A minibinder against 6-carboxy-5,6,7,8-tetrahydropterin synthase

The surface covered on this bacterial enzyme, 6-carboxy-5,6,7,8-tetrahydropterin synthase, was a patch of loops and short stretches of strand, offering aliphatic and aromatic side chains and bordered by acidic residues on helices.

Target sequence: MHTVHLSKSYGFEAAHCLPKAPDGHKCRNLHGHSFKFDVEVRGQVPDETAWFMDYKDISKVVKPLVEELDHTYLNDIPGLEDGTSEVLARWLWKRLENNIQGLHRVTVYETDTSRCDYFGEED

Starting binder, 91 residues: GKEEEIEKEIKKQMPKKLAEFMKKHAKEFSPEPIEVYKKLAKEKPEEMSNLFSLLFTELFKNMSPEEREEFIQIIRVYKEVYLELKKELLQ

Backbone model:
């Protein structure tokens, strides 16, 4: 028996703005964005079956959320009024945490080289 | 699978379906977003994955409150057309 992390990537396109960005900041204005995010689960692989989880089971829970987010004005969605990657990561986590066993991390990409990782930790 | 084939067909048909809807309701919308969308779909089909960012940046750099509200309504209409097309393809 050994432990693995499984991850699957998803994307959607939406318009958003960052209302709390400083005056004159480009992102205060309405703009479109191609969002990318990862859903990562952690679990043990039994020797008897040699696998932990079907990637399709992750997608069954995540794809309805992608449809809810895709091609929308993101700030209209309750909980996403601030429009940031940090808020989106937490929003995704809260929608997934009771529907995916072993949820470990949600990652929202700002750019090709920057990302927001959320592990479900609250203060 | 069948769901992936439906989404591929939606992406193929959506530019035309949205343009037809906006043309039918032209008095309610600015025409510029539709014409830019058509041009990009024809000239750069492989680059359409970032459509919202490119389209919005080119058309609405200095949006008034009225222009912003109109564009948000276009986004809501896009979602309505998308869901209707998906419903048709699932039948």
């Amino acid at each position: 028996m050994h432990t693995v992390h499984l991850s699957k990537s998803y994307g959607f396109e939406a318009a958003h703005c960052l209302p709390k960005a400083p005056d004159g900041h480009k992102c205060r204005n309405l703009h479109g964005h191609s969002f990318k995010f990862d859903v990562e689960v952690r679990g043990q692989v039994p020797d008897e079956t040699a696998w932990f989880m079907d990637y399709k089971d992750i997608s069954k829970v995540v794809k309805p959320l992608v449809e809810e987010l895709d091609h929308t004005y993101l700030n209209d969605i309750p909980g996403l009024e601030d429009g940031t990657s940090e808020v989106l990561a937490r929003w995704l986590w809260k929608r997934l945490e009771n529907n995916i066993q072993g949820l470990h991390r949600v990652t929202v990409y700002e750019t090709d080289t920057s990302r927001c990782d959320y592990f479900g930790e609250e203060d | 699978g069948k769901e992936e084939e439906i989404e591929k067909e939606i992406k193929k048909q959506m530019p035309k379906k949205l343009a037809e809807f906006m043309k039918k309701h032209a008095k309610e919308f600015s025409p510029e977003p539709i014409e830019v969308y058509k041009k990009l779909a024809k000239e750069k089909p492989e680059e359409m994955s970032n459509l919202f960012s490119l389209l919005f940046t080119e058309l609405f750099k200095n949006m008034s409150p009225e222009e912003r509200e109109e564009f948000i309504q276009i986004i809501r209409v896009y979602k309505e057309v998308y869901l209707e097309l998906k419903k048709e393809l699932l039948q």

At the start, binder helix 3 laid Phe52 against target Ala14 and His71, and Phe56 against target Gly32. The other contacts came from binder helix 5. Its Ile72 sat on target Leu30 and Tyr73, its Ile75 on target Thr72 and Tyr73, and its Tyr78 on target His71. Binder Lys79 lay across target Thr72 and hydrogen-bonded to the backbone of target Glu67 and Asp70, while binder Arg76 and Lys86 formed salt bridges with target Asp76 and Glu67, respectively.

The structures and all effects on binding were computed, not measured. Substitutions always refer to the binder, and each mutant was made from and compared with the reference, meaning the best design up to that point.

1. K86M had a strongly negative predicted effect. Binder Lys86, on helix 5, had formed a salt bridge with target Glu67, and with methionine there the binder could no longer be placed reliably. Methionine has similar length but no charge, so the starting interface may have depended on that electrostatic attraction.

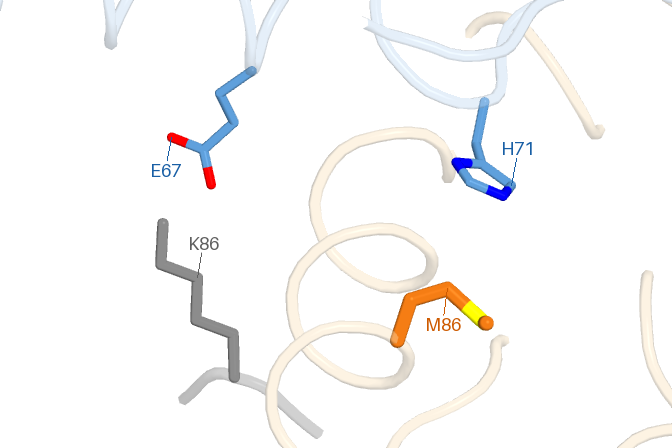
K86M, laid onto the earlier pose near target Glu67 and His71, with the old side chain in gray, the new one in orange and target residues in blue. Each close-up shows one of several predicted models, with close polar atoms joined by dashes; only those that persist from model to model count as bonds in the text.

2. With F71D/L83A, predicted affinity fell. Both helix 5 residues had been peripheral, binder Phe71 grazing target Leu30 and binder Leu83 just reaching target Glu67. The mutant's docking was uncertain. A carboxylate beside a leucine would be a poor match, and removing two hydrophobic side chains might also have loosened the binder's fold, but the substitutions could not be judged separately.

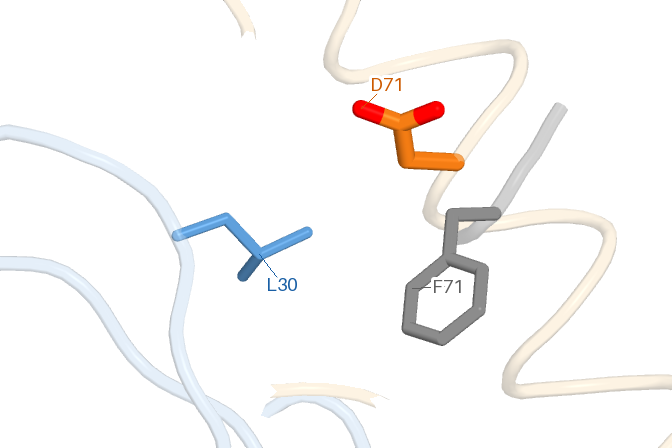
F71D beside target Leu30.

3. I72M/Y78S lowered predicted affinity. In the reference, binder Ile72 had rested on target Leu30 and Tyr73, and binder Tyr78 on target His71; the mutant gave no dependable binding mode. Serine is too short to replace an aromatic ring and methionine is more flexible than isoleucine, so either could have weakened the packing along helix 5.

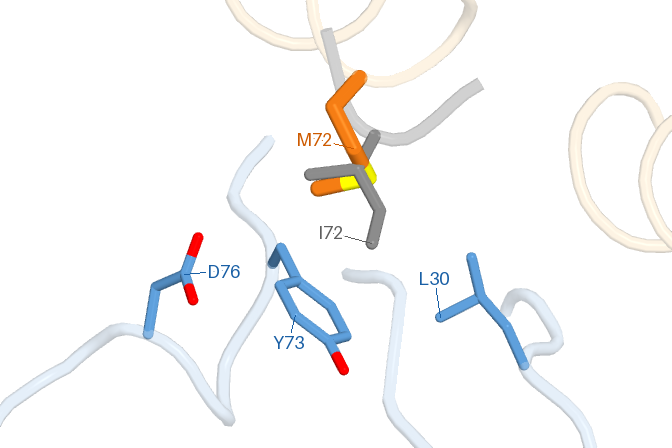
I72M with target Leu30, Tyr73 and Asp76.

4. For S53K/R68L, predicted affinity fell sharply. Binder Ser53 on helix 3 had made no lasting contact, and binder Arg68 on helix 5 had only brushed target Leu30. The mutant complex was too uncertain to interpret, and such sparse original contacts did not explain so large a loss. The starting design remained the reference.

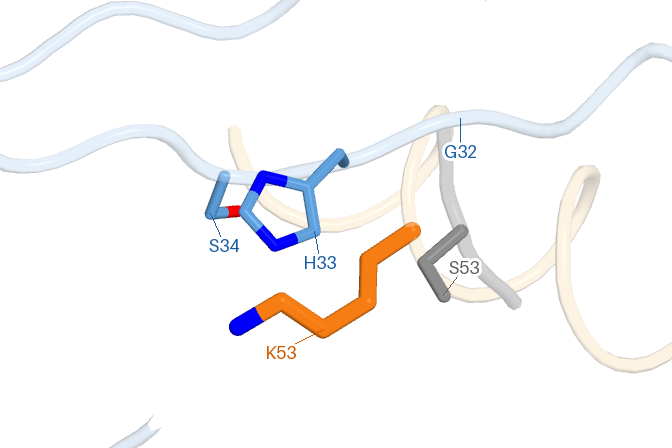
S53K, superimposed on the earlier pose, with target Gly32, His33 and Ser34.

5. P33A/L55F had a positive predicted effect and became the reference. Binder Leu55 on helix 3 had not engaged the target consistently, whereas Phe55 settled against target Ala15, Leu30, His31 and Gly32. Binder Arg68 also gained a hydrogen bond to the backbone of target Leu30, and binder Phe56 left target Gly32. A broad ring plausibly suits a surface where alanine and glycine leave room for close approach. Binder position 33, on helix 2, stayed out of the interface, although a contribution from it could not be excluded.

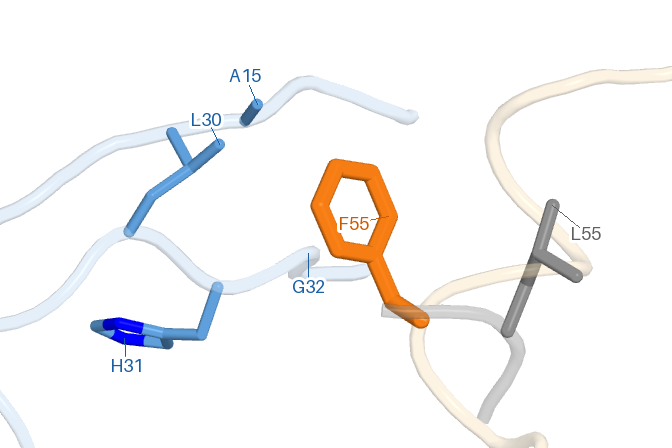
L55F with target Ala15, Leu30, His31 and Gly32.

6. F52Q/Y82G brought a large fall in predicted affinity. Binder Phe52 had spanned target Ala14, Ala15, His71 and Thr72, while binder Tyr82 had no persistent partner on the target. No reliable arrangement emerged for the mutant. Glutamine probably could not reproduce the ring's packing between strand and loop, but glycine may also have destabilized helix 5.

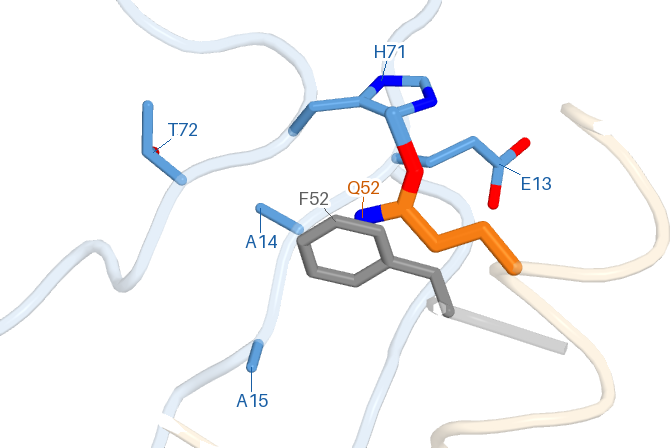
F52Q among target Glu13, Ala14, Ala15, His71 and Thr72.

7. The predicted effect of I72Y was strongly negative. Binder Ile72 had fitted against target Leu30 and Tyr73, and this substitution alone left the binder without a well-defined position. The likeliest reading was that the site suited a compact aliphatic group and could not accommodate a longer, rigid ring bearing a hydroxyl.

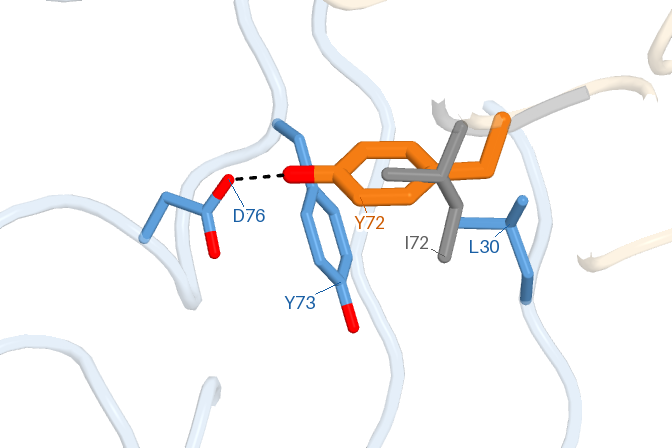
I72Y near target Leu30, Tyr73 and Asp76.

8. With M63F/Q73E, predicted affinity rose, and both substitutions were carried forward. Neither binder position 63, in a loop, nor binder position 73, on helix 5, held a stable contact with the target before or after. An effect on the binder's own conformation was possible, but the contacts offered no explanation.

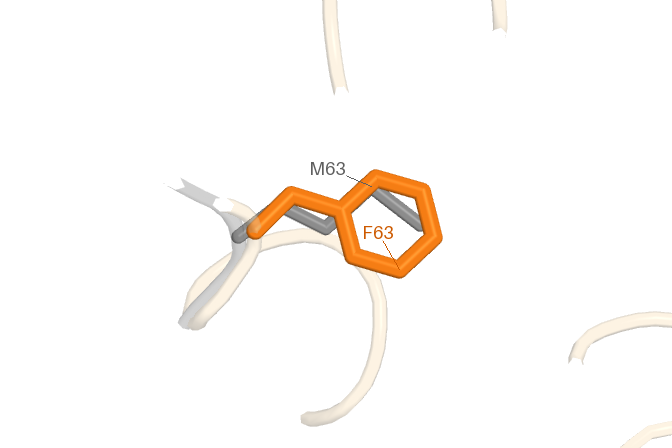
M63F, with no target residue near enough to be drawn.

9. F55D had a negative predicted effect. Binder Phe55 had covered target Ala15, Leu30, His31 and Gly32, and Asp55 maintained none of this. The neighbouring binder Phe56 picked up target Ala15, evidently without making good the loss. This substitution isolated the value of the ring at position 55, where a short, charged side chain presumably covered too little surface and preferred to stay hydrated.

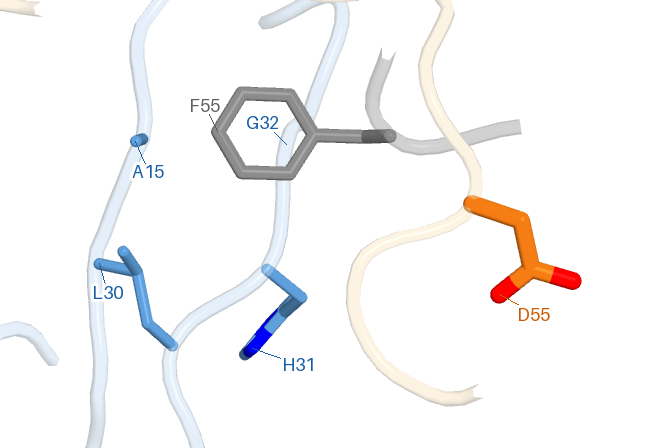
F55D with target Ala15, Leu30, His31 and Gly32.

10. F56K raised predicted affinity and was kept. Binder Phe56 on helix 3 had no regular contact in the reference, and Lys56 made none either, so direct interactions did not account for the gain. Lysine might simply have been better suited to solvent or to the acidic target nearby. The salt bridge from binder Lys86 to target Glu67 disappeared as well, suggesting that it was dispensable in this background, whatever its role at the start.

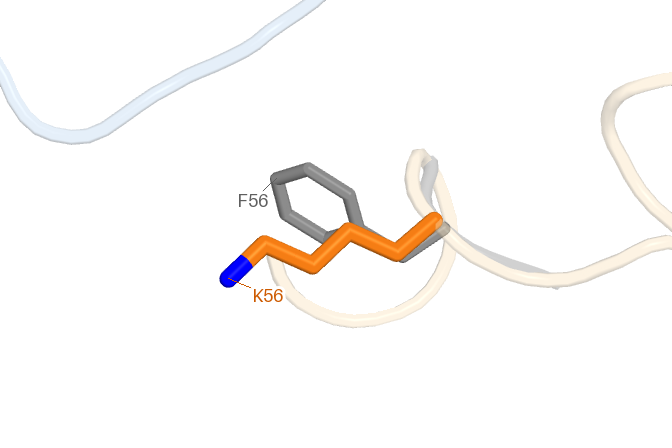
F56K, with no target residue within drawing distance.

11. For F55Q/K79T, predicted affinity dropped steeply. Binder Phe55 had occupied its patch on target Ala15, Leu30, His31 and Gly32. Binder Lys79 had lain along target His71 and Thr72 while donating hydrogen bonds to the backbone of target Glu67 and Asp70. The mutant could not be docked with confidence. Threonine probably lacked the reach for those carbonyls and glutamine the ring's nonpolar face, though their shares of the loss were unresolved.

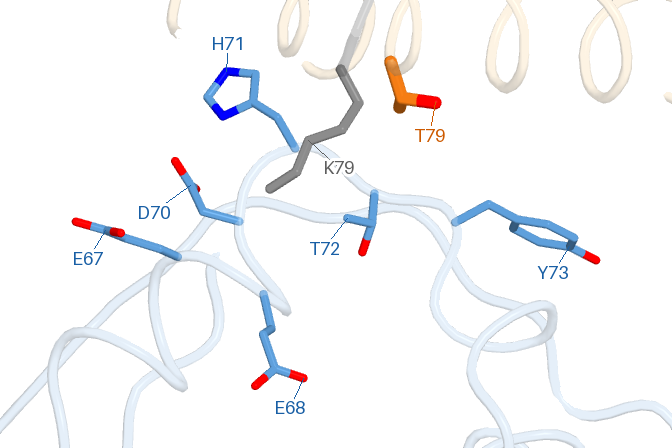
K79T with target Glu67, Glu68, Asp70, His71, Thr72 and Tyr73.

12. The predicted effect of K44H/E80P was positive, making this mutant the reference. Neither binder position 44, in a loop, nor binder position 80, on helix 5, engaged the target in either form, but contacts changed elsewhere. Binder Asn50 gained a hydrogen bond to target His71, binder Pro65 met target Asn29, and the bond from binder Arg68 to the target Leu30 backbone, seen in mutant 5, appeared again. Packing was lost between binder Phe52 and target Glu13, binder Ile75 and target Thr72, and binder Lys79 and target His71. Proline usually disturbs a helix and may have adjusted how helix 5 lay, but neither substitution was tested alone.

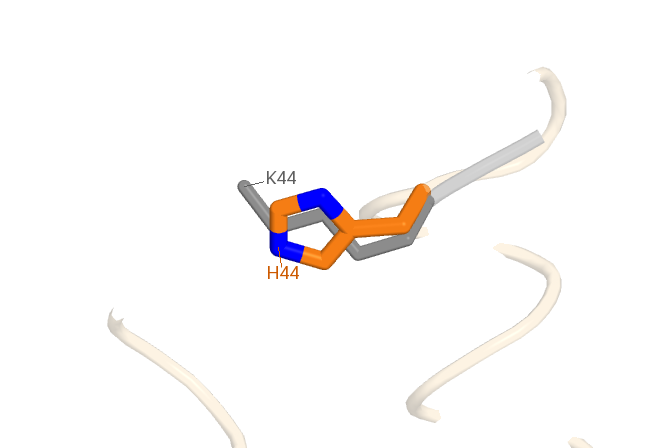
K44H, with no target residue close enough to show.

13. F71A/I75K greatly reduced predicted affinity. Binder Phe71 and Ile75, a turn apart on helix 5, had both leaned on target Leu30, with the isoleucine also reaching target Tyr73. The mutant had no trustworthy placement. Alanine would remove much of the cover over the leucine, and lysine would bring charge into a nonpolar cluster, so both were plausible causes.

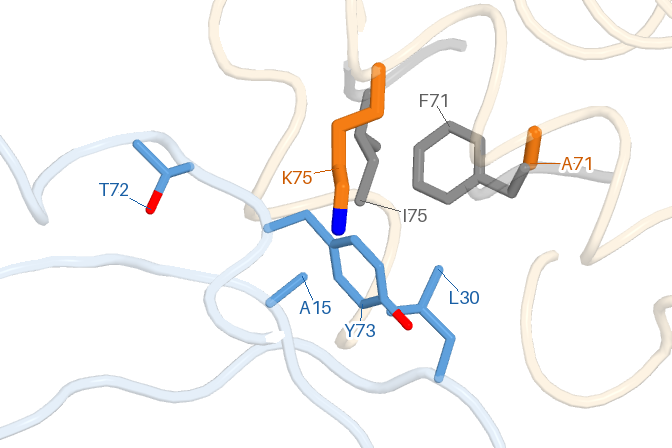
I75K and F71A with target Ala15, Leu30, Thr72 and Tyr73.

14. With N50Q, predicted affinity fell. Binder Asn50, in a loop, had hydrogen-bonded to target His71, whereas Gln50 found no steady partner. Binder Phe52 also exchanged its contact with target Thr72 for one with target Glu13. Since the amide was retained, the extra methylene probably put it in an unsuitable position for the bond.

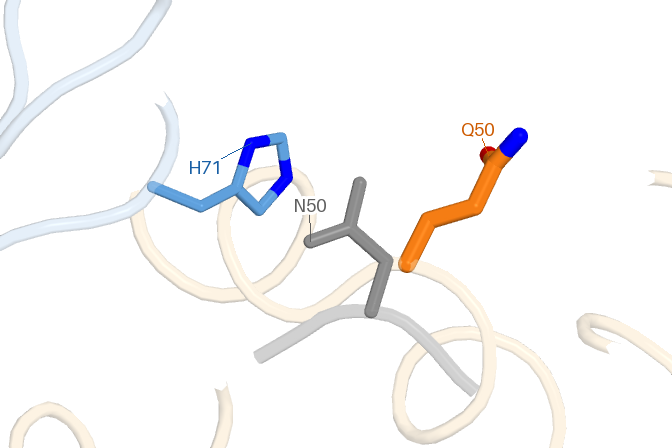
N50Q beside target His71.

15. F55T/K79H had a large negative predicted effect. Binder Thr55 still touched target His31 and Gly32 and added a hydrogen bond to the glycine's backbone, but lost target Ala15 and Leu30. Binder His79 kept the bonds to the target Glu67 and Asp70 backbone and the contact with target Thr72, and also reached target Glu68. The binder shifted, however, and its Phe52 left target Ala14, Ala15 and His71 for target His33. The added contacts apparently could not repay the loss of aromatic packing, although the shift could not be assigned to either substitution.

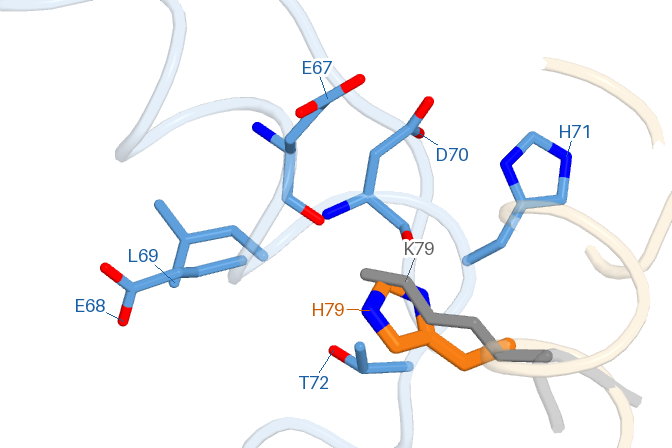
K79H with target Glu67, Glu68, Leu69, Asp70, His71 and Thr72.

16. K24E/R68I lowered predicted affinity. Binder Arg68 had hydrogen-bonded to the backbone of target Leu30, whereas Ile68 only rested against target Asn29 and Leu30. Binder Pro65 and Phe71 lost their respective contacts with those same residues. Isoleucine thus seemed to displace existing packing while giving up a polar bond. Binder position 24, on helix 1, remained outside the interface, but its charge reversal could also have mattered.

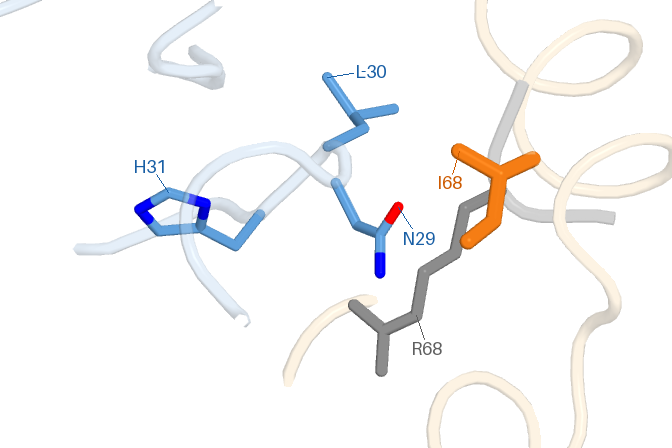
R68I with target Asn29, Leu30 and His31.

The best design overall was mutant 12, which carried P33A/K44H/L55F/F56K/M63F/Q73E/E80P. Its predicted affinity was far above that of the starting binder, and its interface was modelled with confidence.

Final binder sequence: GKEEEIEKEIKKQMPKKLAEFMKKHAKEFSPEAIEVYKKLAKEHPEEMSNLFSLFKTELFKNFSPEEREEFIEIIRVYKPVYLELKKELLQ

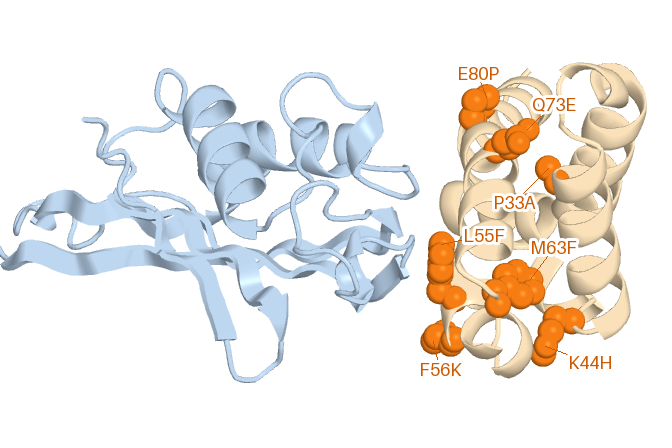
The final complex, with the target in pale blue, the binder in pale orange and the side chains that differ from the start as orange spheres.

For this target, the predictions favored two aromatic rings on binder helix 3: Phe52 across target Ala14, Ala15, His71 and Thr72, and Phe55 over target Ala15, Leu30, His31 and Gly32. On helix 5 they favored a hydrophobic face, with binder Phe71 on target Leu30, the branched Ile72 and Ile75 on target Leu30 and Tyr73, and binder Tyr78 on target His71. Of these, only positions 55 and 72 were tested by single substitutions.

Around that core, the predictions favored polar side chains of suitable reach: binder Asn50 for target His71, binder Arg68 for the target Leu30 backbone, and binder Lys79 for the target Glu67 and Asp70 backbone. Binder Arg76 retained its salt bridge to target Asp76 but was never varied, and binder Lys86 was preferred to methionine early on, although its bridge did not persist. The predictions went against mutants that put small, polar or charged residues at the hydrophobic positions, tyrosine at binder position 72, a longer amide at 50, aliphatic residues at 68 or shorter ones at 79. They also favored several substitutions with no direct target contact, so positions outside the interface were worth exploring with the core side chains left in place.